Researcher: The target is a bacterial serine acetyltransferase, with this sequence: MFENIKADIARLGDGKASWRALARGLLSQGFQAILVYRFFHWLHTLNIPAQPVRFLVERTIEITTGISIPAKCDIGKGLRIHHFGGVILHPTTRLGDNCTLYHHVTIGDRGGHGGAASIGNNVMIGAGAKIIGEITIGDGCKIGANAVVNCDMPPDSTATSPPIILKRRQE

The starting design is an 81-residue minibinder: MEKVIKAIKYLIEEEKNSDDPSQDVIDNLEMILVEVEGYPYTKESLDILINQYFFGPGGEGLDEDELEMYQNKKDEILEQL

This is the structural model for those sequences.
């Protein structure tokens, strides 16, 4: 737990976990949600029952930040979430070290069957991206804004979605 | 878009070589680069994309110097269109 949080703090600063980075992070909704996840994930790994407190705290964080990271997720150290809102991770999500998420990212299963993605290290996931299904995303991948990823990505791959095509409606 | 891509790459290298580089600035520029290398953007749609990464939902958490810095980088990118 503490080693992961130290790395999370370092992502907020110059690569070192400082009191300044921690103070800045405590005002960040992304870091607040990460802390709550780290605490309840740690209790989960120790088989310590946390209900009903976990429900109340997780619900409060979801309401105040718009970020849902279930305790069962397996997330490596140094997670950075830019901004806030609309971030929803499935409980079976695996996410490696030093990943970066923007707002409005969804990592989910395929309609209640199978699990969610296994995502490697140093992956950047752009705002609004949807990662759907029990797929593997290799290290160093970059996923652009609003991309829908539903197949495996080899390491160091890029997935993007085209911007809208503006047409005047002829009715 | 070649000019836009070159400008973004220049800004990334400039930040990496600065006295006090910000990984947040580099992350934001790299994500914008990913998008513009994938598809051509109009000036209007690029403006929206840059705002999404630089300022997010409302720019909260950025002080006056940070807002000016991001606005200057945005202007430099958009000038290429």
């Amino acid at each position: 737990m503490f080693e992961n949080i130290k790395a999370d703090i370092a992502r907020l600063g110059d690569g070192k976990a400082s009191w300044r980075a921690l103070a800045r992070g405590l005002l960040s909704q992304g870091f607040q949600a990460i802390l709550v996840y780290r605490f309840f994930h740690w209790l989960h790994t120790l088989n310590i029952p946390a209900q009903p407190v976990r429900f109340l705290v997780e619900r409060t964080i979801e309401i105040t930040t718009g970020i849902s990271i279930p305790a069962k997720c397996d997330i490596g150290k140094g997670l950075r979430i830019h901004h806030f809102g609309g971030v929803i991770l499935h409980p079976t999500t695996r996410l490696g070290d030093n990943c970066t998420l923007y707002h409005h990212v969804t990592i989910g299963d395929r309609g209640g069957h199978g699990g969610a993605a296994s995502i490697g290290n140093n992956v950047m996931i752009g705002a609004g991206a949807k990662i759907i299904g029990e797929i593997t995303i290799g290290d160093g991948c970059k996923i652009g804004a609003n991309a829908v990823v539903n197949c495996d990505m080899p390491p160091d791959s890029t997935a993007t979605s085209p911007p809208i095509i503006l047409k005047r409606r002829q009715e | 878009m070649e000019k836009v891509i070159k400008a973004i790459k220049y800004l990334i290298e400039e930040e990496k070589n600065s006295d006090d580089p910000s990984q947040d600035v580099i992350d934001n520029l790299e994500m914008i680069l990913v998008e513009v290398e994938g598809y051509p953007y109009t000036k209007e749609s690029l403006d929206i994309l840059i705002n999404q990464y630089f300022f997010g939902p409302g720019g909260e958490g950025l002080d006056e110097d940070e807002l000016e810095m991001y606005q200057n980088k945005k202007d430099e990118i958009l000038e290429q269109l």

Where do they meet?

Modeller: Nothing here has been made or measured, so all structures and binding effects are predictions. The site is mostly target strands and loops. On the binder's second helix, D24 and D27 pair with target R80 and R11, M31 rests on Y102 and M124, and E35 reaches G144 and A145. Binder Y53, on the third helix, lies against target Y102 and G126, while binder Y39 and Y41 meet the loop around target P163.

Researcher: What does G56→A do to the starting design?

Modeller: Predicted binding is essentially unchanged. The binder's loop glycine only grazes target H83. Alanine's methyl group settles against that histidine without evident benefit, so the starting design remains the current lead.

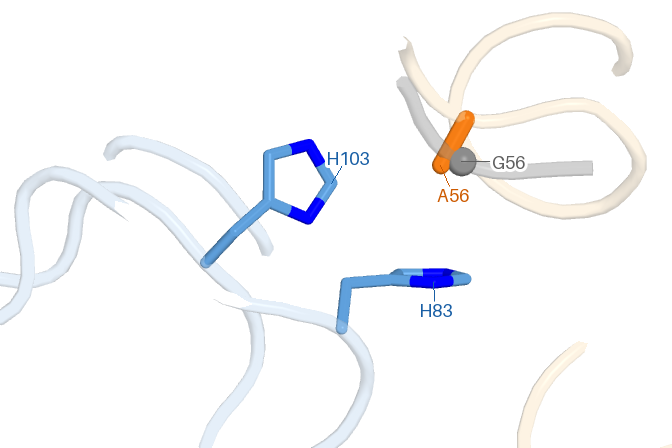
G56→A near target H83 and H103, with the old side chain gray, the new one orange and target residues blue. Here and below, any dashes link polar atoms that lie close in one sampled model; a bond that most other predictions lack is treated as absent in the text.

Researcher: And N28→H, in the second helix?

Modeller: The modelled interaction gets stronger. Histidine keeps asparagine's hydrogen bonds to target Y102 and adds packing against Y102 and H82, probably because its ring offers a flat face as well as polar atoms. Binder Y53 also shifts its hydrogen bond from the backbone of target A127 to that of A145. This mutant becomes the current lead.

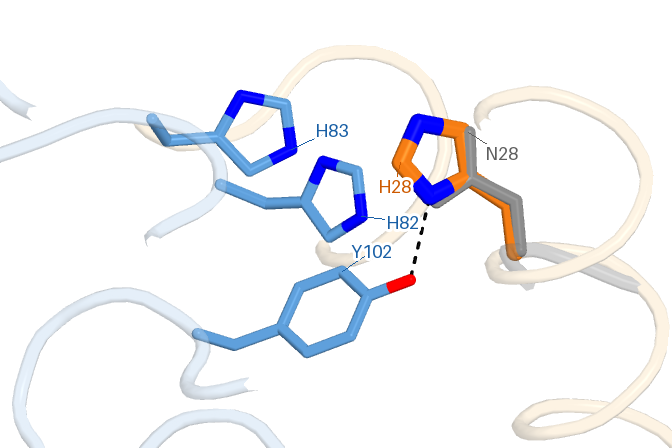
N28→H beside target H82, H83 and Y102.

Researcher: What about Y53→R?

Modeller: It is predicted to weaken binding greatly. Tyrosine lies against target Y102, G126 and A145, with hydrogen bonds to H83 and the A145 backbone. Arginine yields no reliable bound structure to inspect, but a flexible, charged chain seems a poor substitute for that ring. Y53 stays.

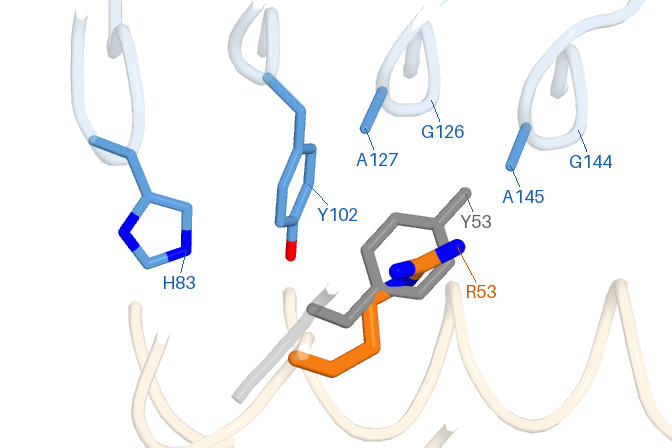
Y53→R among target H83, Y102, G126 and A145.

Researcher: And the opposite charge, Y53→E?

Modeller: Predicted binding is reduced, though less severely. Glutamate keeps the backbone hydrogen bond to target H83 and touches Y102, but loses G126 and A145. With either charge falling short, the spot appears to favor tyrosine's shape and reach. The current lead stands.

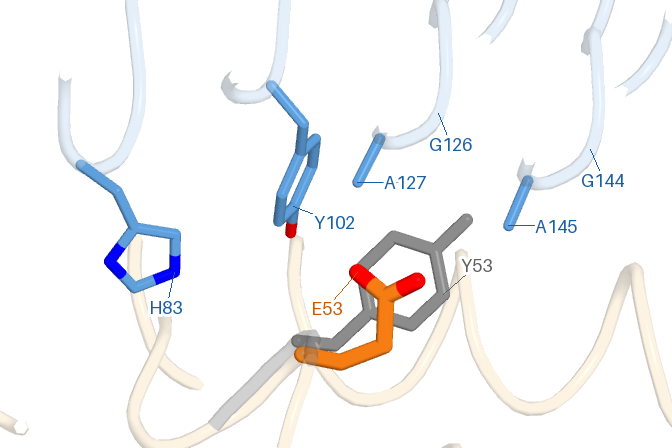
Y53→E with target H83, Y102, G126 and A145.

Researcher: How do M31→K, Y53→H and P57→L fare together?

Modeller: The modelled interaction becomes far weaker, with no trustworthy placement of the binder. The mutant puts a charge where methionine covers target Y102 and M124, shortens the ring at 53, and replaces the proline against target H83 and F84. Any of these could contribute, and none is kept.

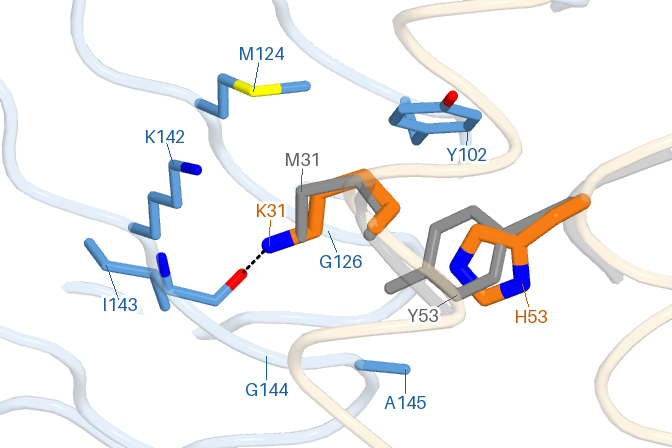
Y53→H and M31→K near target Y102, M124, G126 and A145.

Researcher: What happens with E60→L, in the loop after the third helix?

Modeller: Predicted binding stays about level. Glutamate hydrogen-bonds to target H83 and touches F84, whereas leucine meets target L27. Binder E30 gains contact with target M124, while Y53 lets go of G126 and A145 and bonds to A127. The exchanges may cancel out, and the current lead keeps E60.

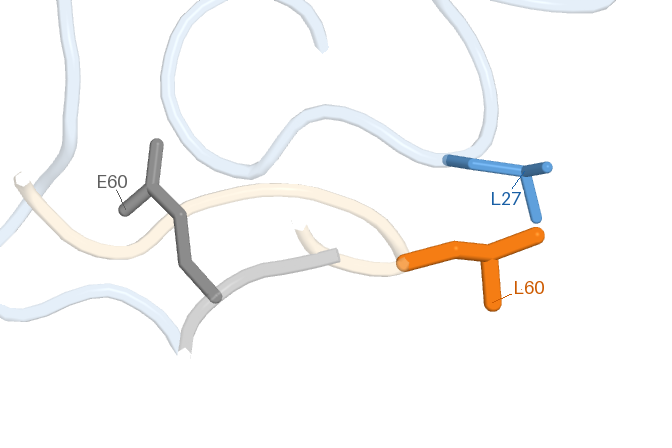
E60→L near target L27, with the old binder laid onto the new pose.

Researcher: Does F55→Y matter?

Modeller: It makes no real difference to predicted binding. Either ring, on the binder's third helix, only brushes target H83, and the added hydroxyl finds no steady partner. F55 remains.

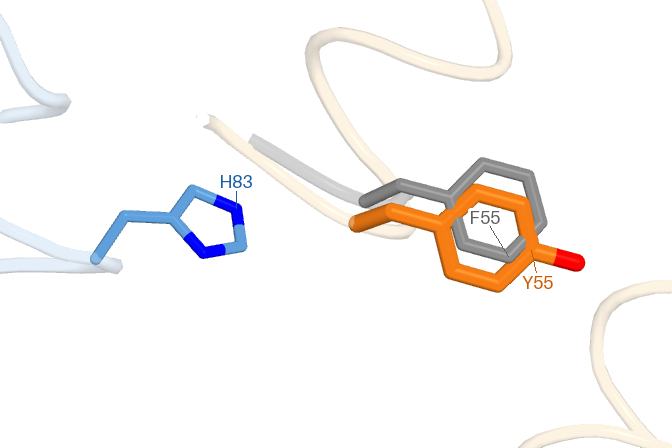
F55→Y next to target H83.

Researcher: And Q52→M, on the same helix?

Modeller: The modelled interaction is about as strong as before. Glutamine skims several target residues, including H103, A127 and N146. The more hydrophobic methionine packs against A127, but binder Y53 loses its hold on A145, perhaps offsetting that. The change is not carried forward.

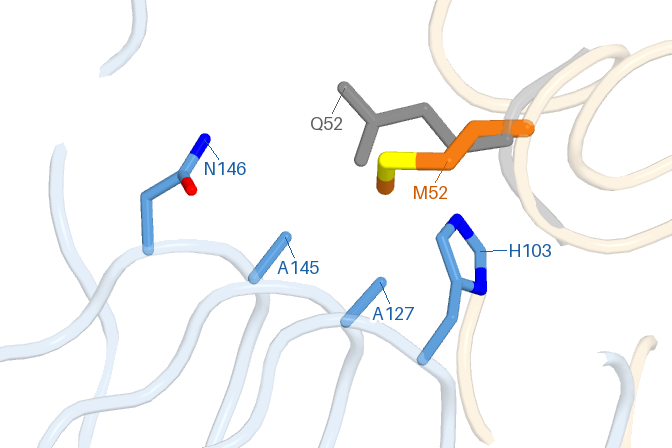
Q52→M among target H103, A127, A145 and N146.

Researcher: What does P57→S do?

Modeller: Predicted binding holds steady. Proline rests on target H83 and F84, and serine makes no lasting contact, which suggests that this packing contributes little. The current lead stays as it is.

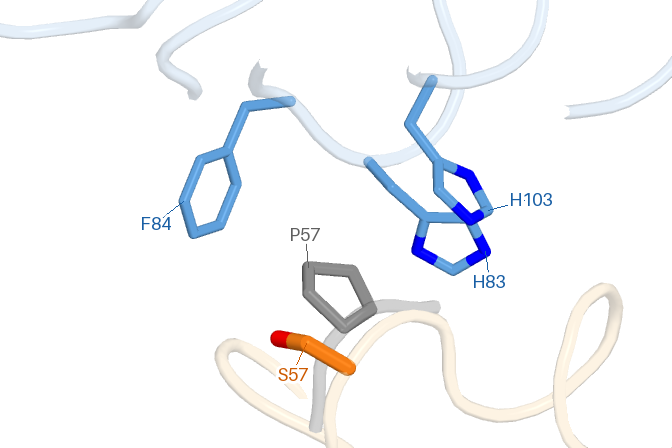
P57→S near target H83, F84 and H103.

Researcher: What about E35→D, back in the second helix?

Modeller: That change is predicted to strengthen binding. Both acids touch target G144 and A145 and hydrogen-bond to the A145 backbone. Elsewhere, binder Y53 gains a bond to the target A127 backbone, and binder E66 loses a salt bridge with target R24. The shorter chain may make the same bond with less flexibility to give up, though the contacts don't settle it. D35 joins H28 in the current lead.

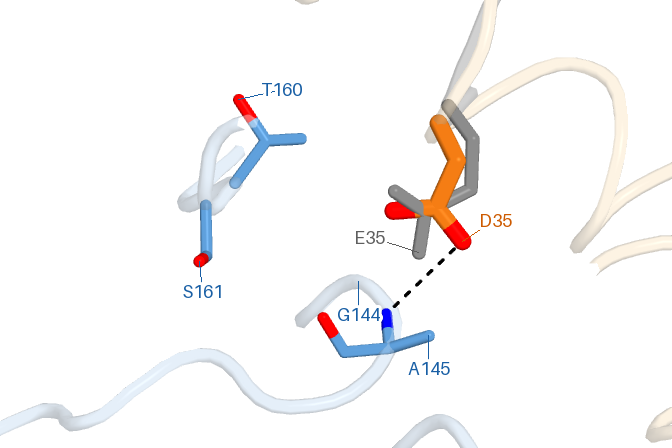
E35→D beside target G144, A145, T160 and S161.

Researcher: And Y10→K, I48→V and D75→N in one mutant?

Modeller: Predicted binding is effectively the same. These positions lie in the binder's first, third and fourth helices, and none has steady contact with the target before or after. All three changes are left behind.

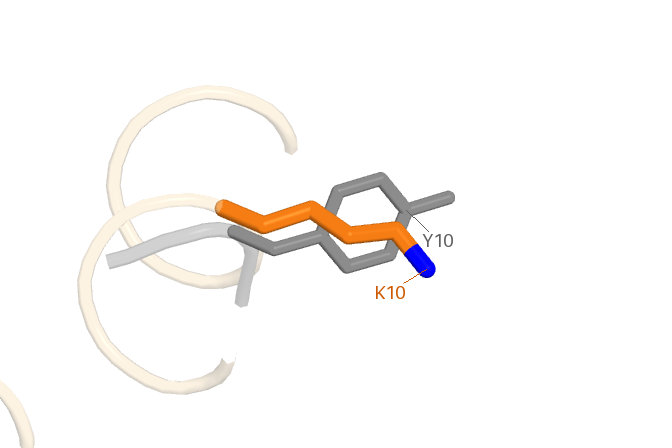
Y10→K, with no target residue close enough to be drawn.

Researcher: What comes of A7→L, Y39→G and P57→D?

Modeller: Predicted binding is improved. Aspartate 57 trades proline's packing, here on target H83 and H103, for a hydrogen bond to H104. Glycine 39 gives up tyrosine's contacts along target T160 to P163, while binder S45 comes to rest on P163 and Y53 loses its bond to A127. L7, in the first helix, stays off the interface. The new hydrogen bond or a resettled loop could be responsible, but neither is isolated. All three enter the current lead.

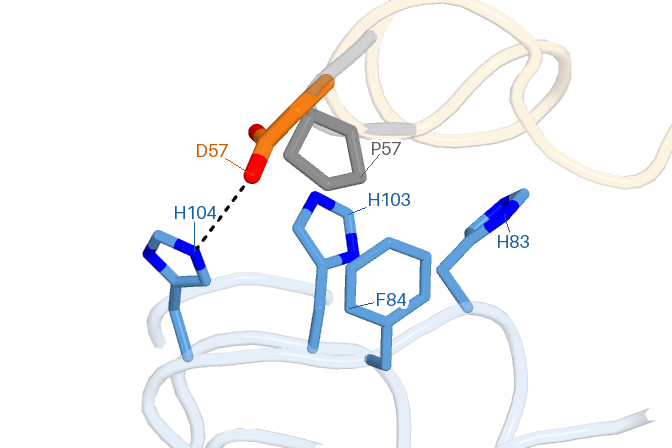
P57→D with target H83, F84, H103 and H104.

Researcher: How does V34→F fare?

Modeller: The modelled interaction gets weaker. Valine, on the second helix, touches just target K142, and phenylalanine extends to I143, G144, T158 and T160. Binder G38 and P40 gain contacts too, but Y41 and S45 come off target P163. The bulky ring may disturb the neighboring fit, so more contact need not help. V34 is retained.

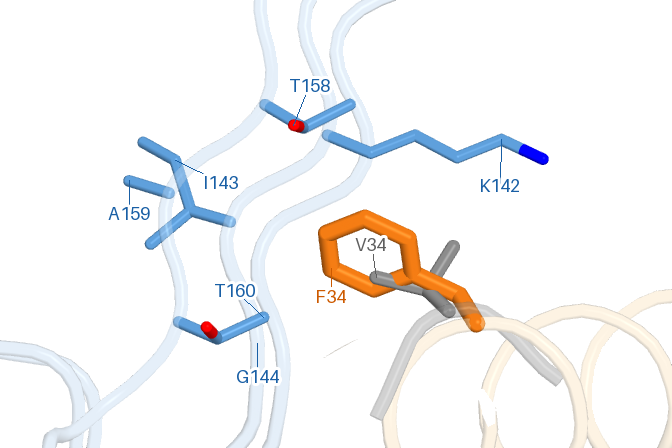
V34→F against target K142, I143, G144, T158 and T160.

Researcher: And G56→L?

Modeller: Predicted binding is sharply reduced. Leucine presses on target H83 and H103, which glycine hardly reaches. Binder E30 and M31 pick up contacts, but Y53 loses target A145 and S45 loses P163. Since alanine is tolerated in the starting design, leucine's bulk probably shifts the binder. The current lead keeps glycine.

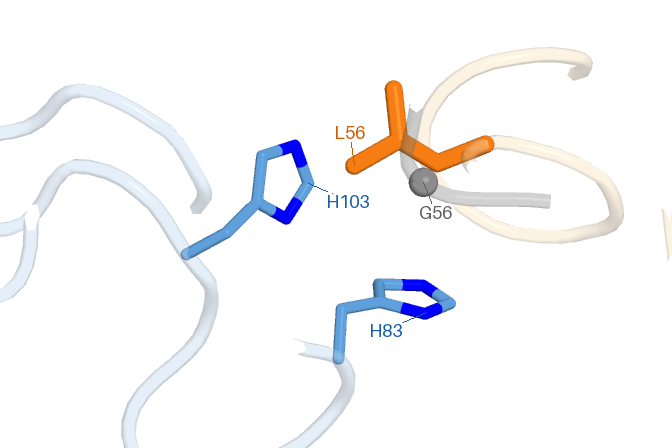
G56→L next to target H83 and H103.

Researcher: What about P40→Q, Y41→A and F55→D?

Modeller: Together they are predicted to weaken binding substantially. Glutamine adds hydrogen bonds to target S161, but alanine loses tyrosine's packing on P163, and aspartate loses phenylalanine's faint touch on H83. Despite new contacts from binder E30 and Q52, S45 slips off target P163, and Y53 loses G126 and its bond to A145. Removing two aromatic rings might also unsettle the binder's fold, though blame can't be apportioned. The mutant is dropped.

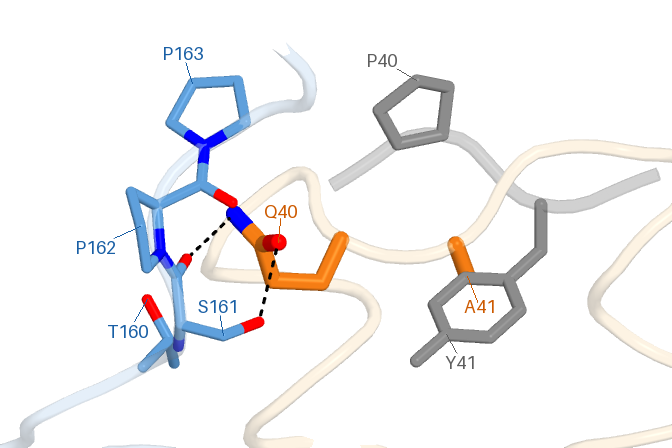
P40→Q and Y41→A along target T160 to P163, with the old binder laid onto the new pose.

Researcher: And Q23→R, E30→Y and Y53→H?

Modeller: The modelled interaction weakens. Position 23 goes from no steady contact to a positive charge near target R11. Tyrosine 30 packs on target M124 and K142, which glutamate only skims. Histidine 53 keeps target H83 and Y102 but loses G126 and A145, as glutamate does there. Repulsion and the shorter ring are both plausible causes, and the current lead is retained.

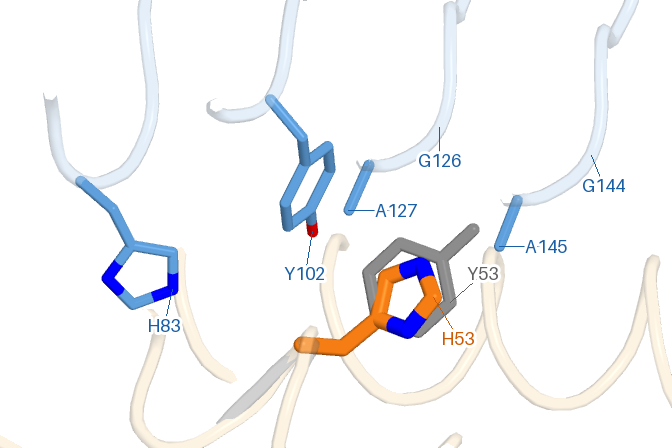
Y53→H among target H83, Y102, G126 and A145.

Researcher: Which design is best overall?

Modeller: The one carrying A7→L, N28→H, E35→D, Y39→G and P57→D. Its modelled interface is confident, and its predicted binding is far stronger than the starting design's. Its sequence is: MEKVIKLIKYLIEEEKNSDDPSQDVIDHLEMILVDVEGGPYTKESLDILINQYFFGDGGEGLDEDELEMYQNKKDEILEQL

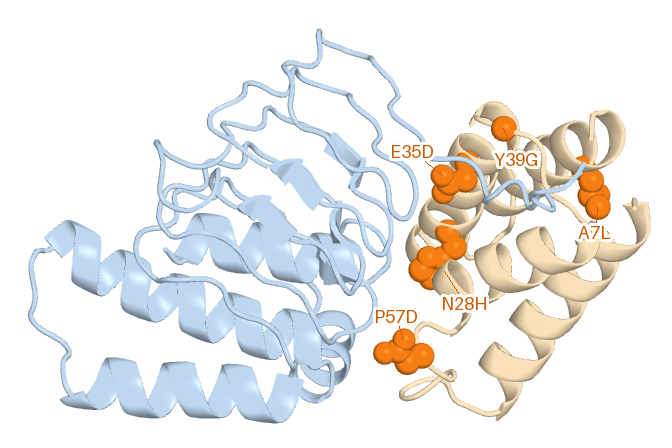
The whole final complex, with the target pale blue, the binder pale orange and side chains that differ from the start as orange spheres.

Researcher: So what does this target want from a binder?

Modeller: The predictions favor surrounding target Y102 with a hydrogen-bonding ring like histidine at binder position 28, methionine at 31, and tyrosine at 53, which also reaches target G126 and A145. They favor a short acid at 35 for the A145 backbone and a compact side chain at 34 against target K142.

Around that center, binder D24 and E66 pair with target R80 and R24, D27 and D57 hydrogen-bond to target H82 and H104, and Y41 and S45 rest on target P163, though none of these is examined alone. The changes tried singly at binder positions 52, 55 and 60 make little difference.

The predictions argue against a charge at binder position 53 and bulk at 34 or 56. Less certainly, because the changes come in groups, they disfavor a positive charge near target R11, lysine at 31, histidine at 53, and removing the rings at 41 and 55.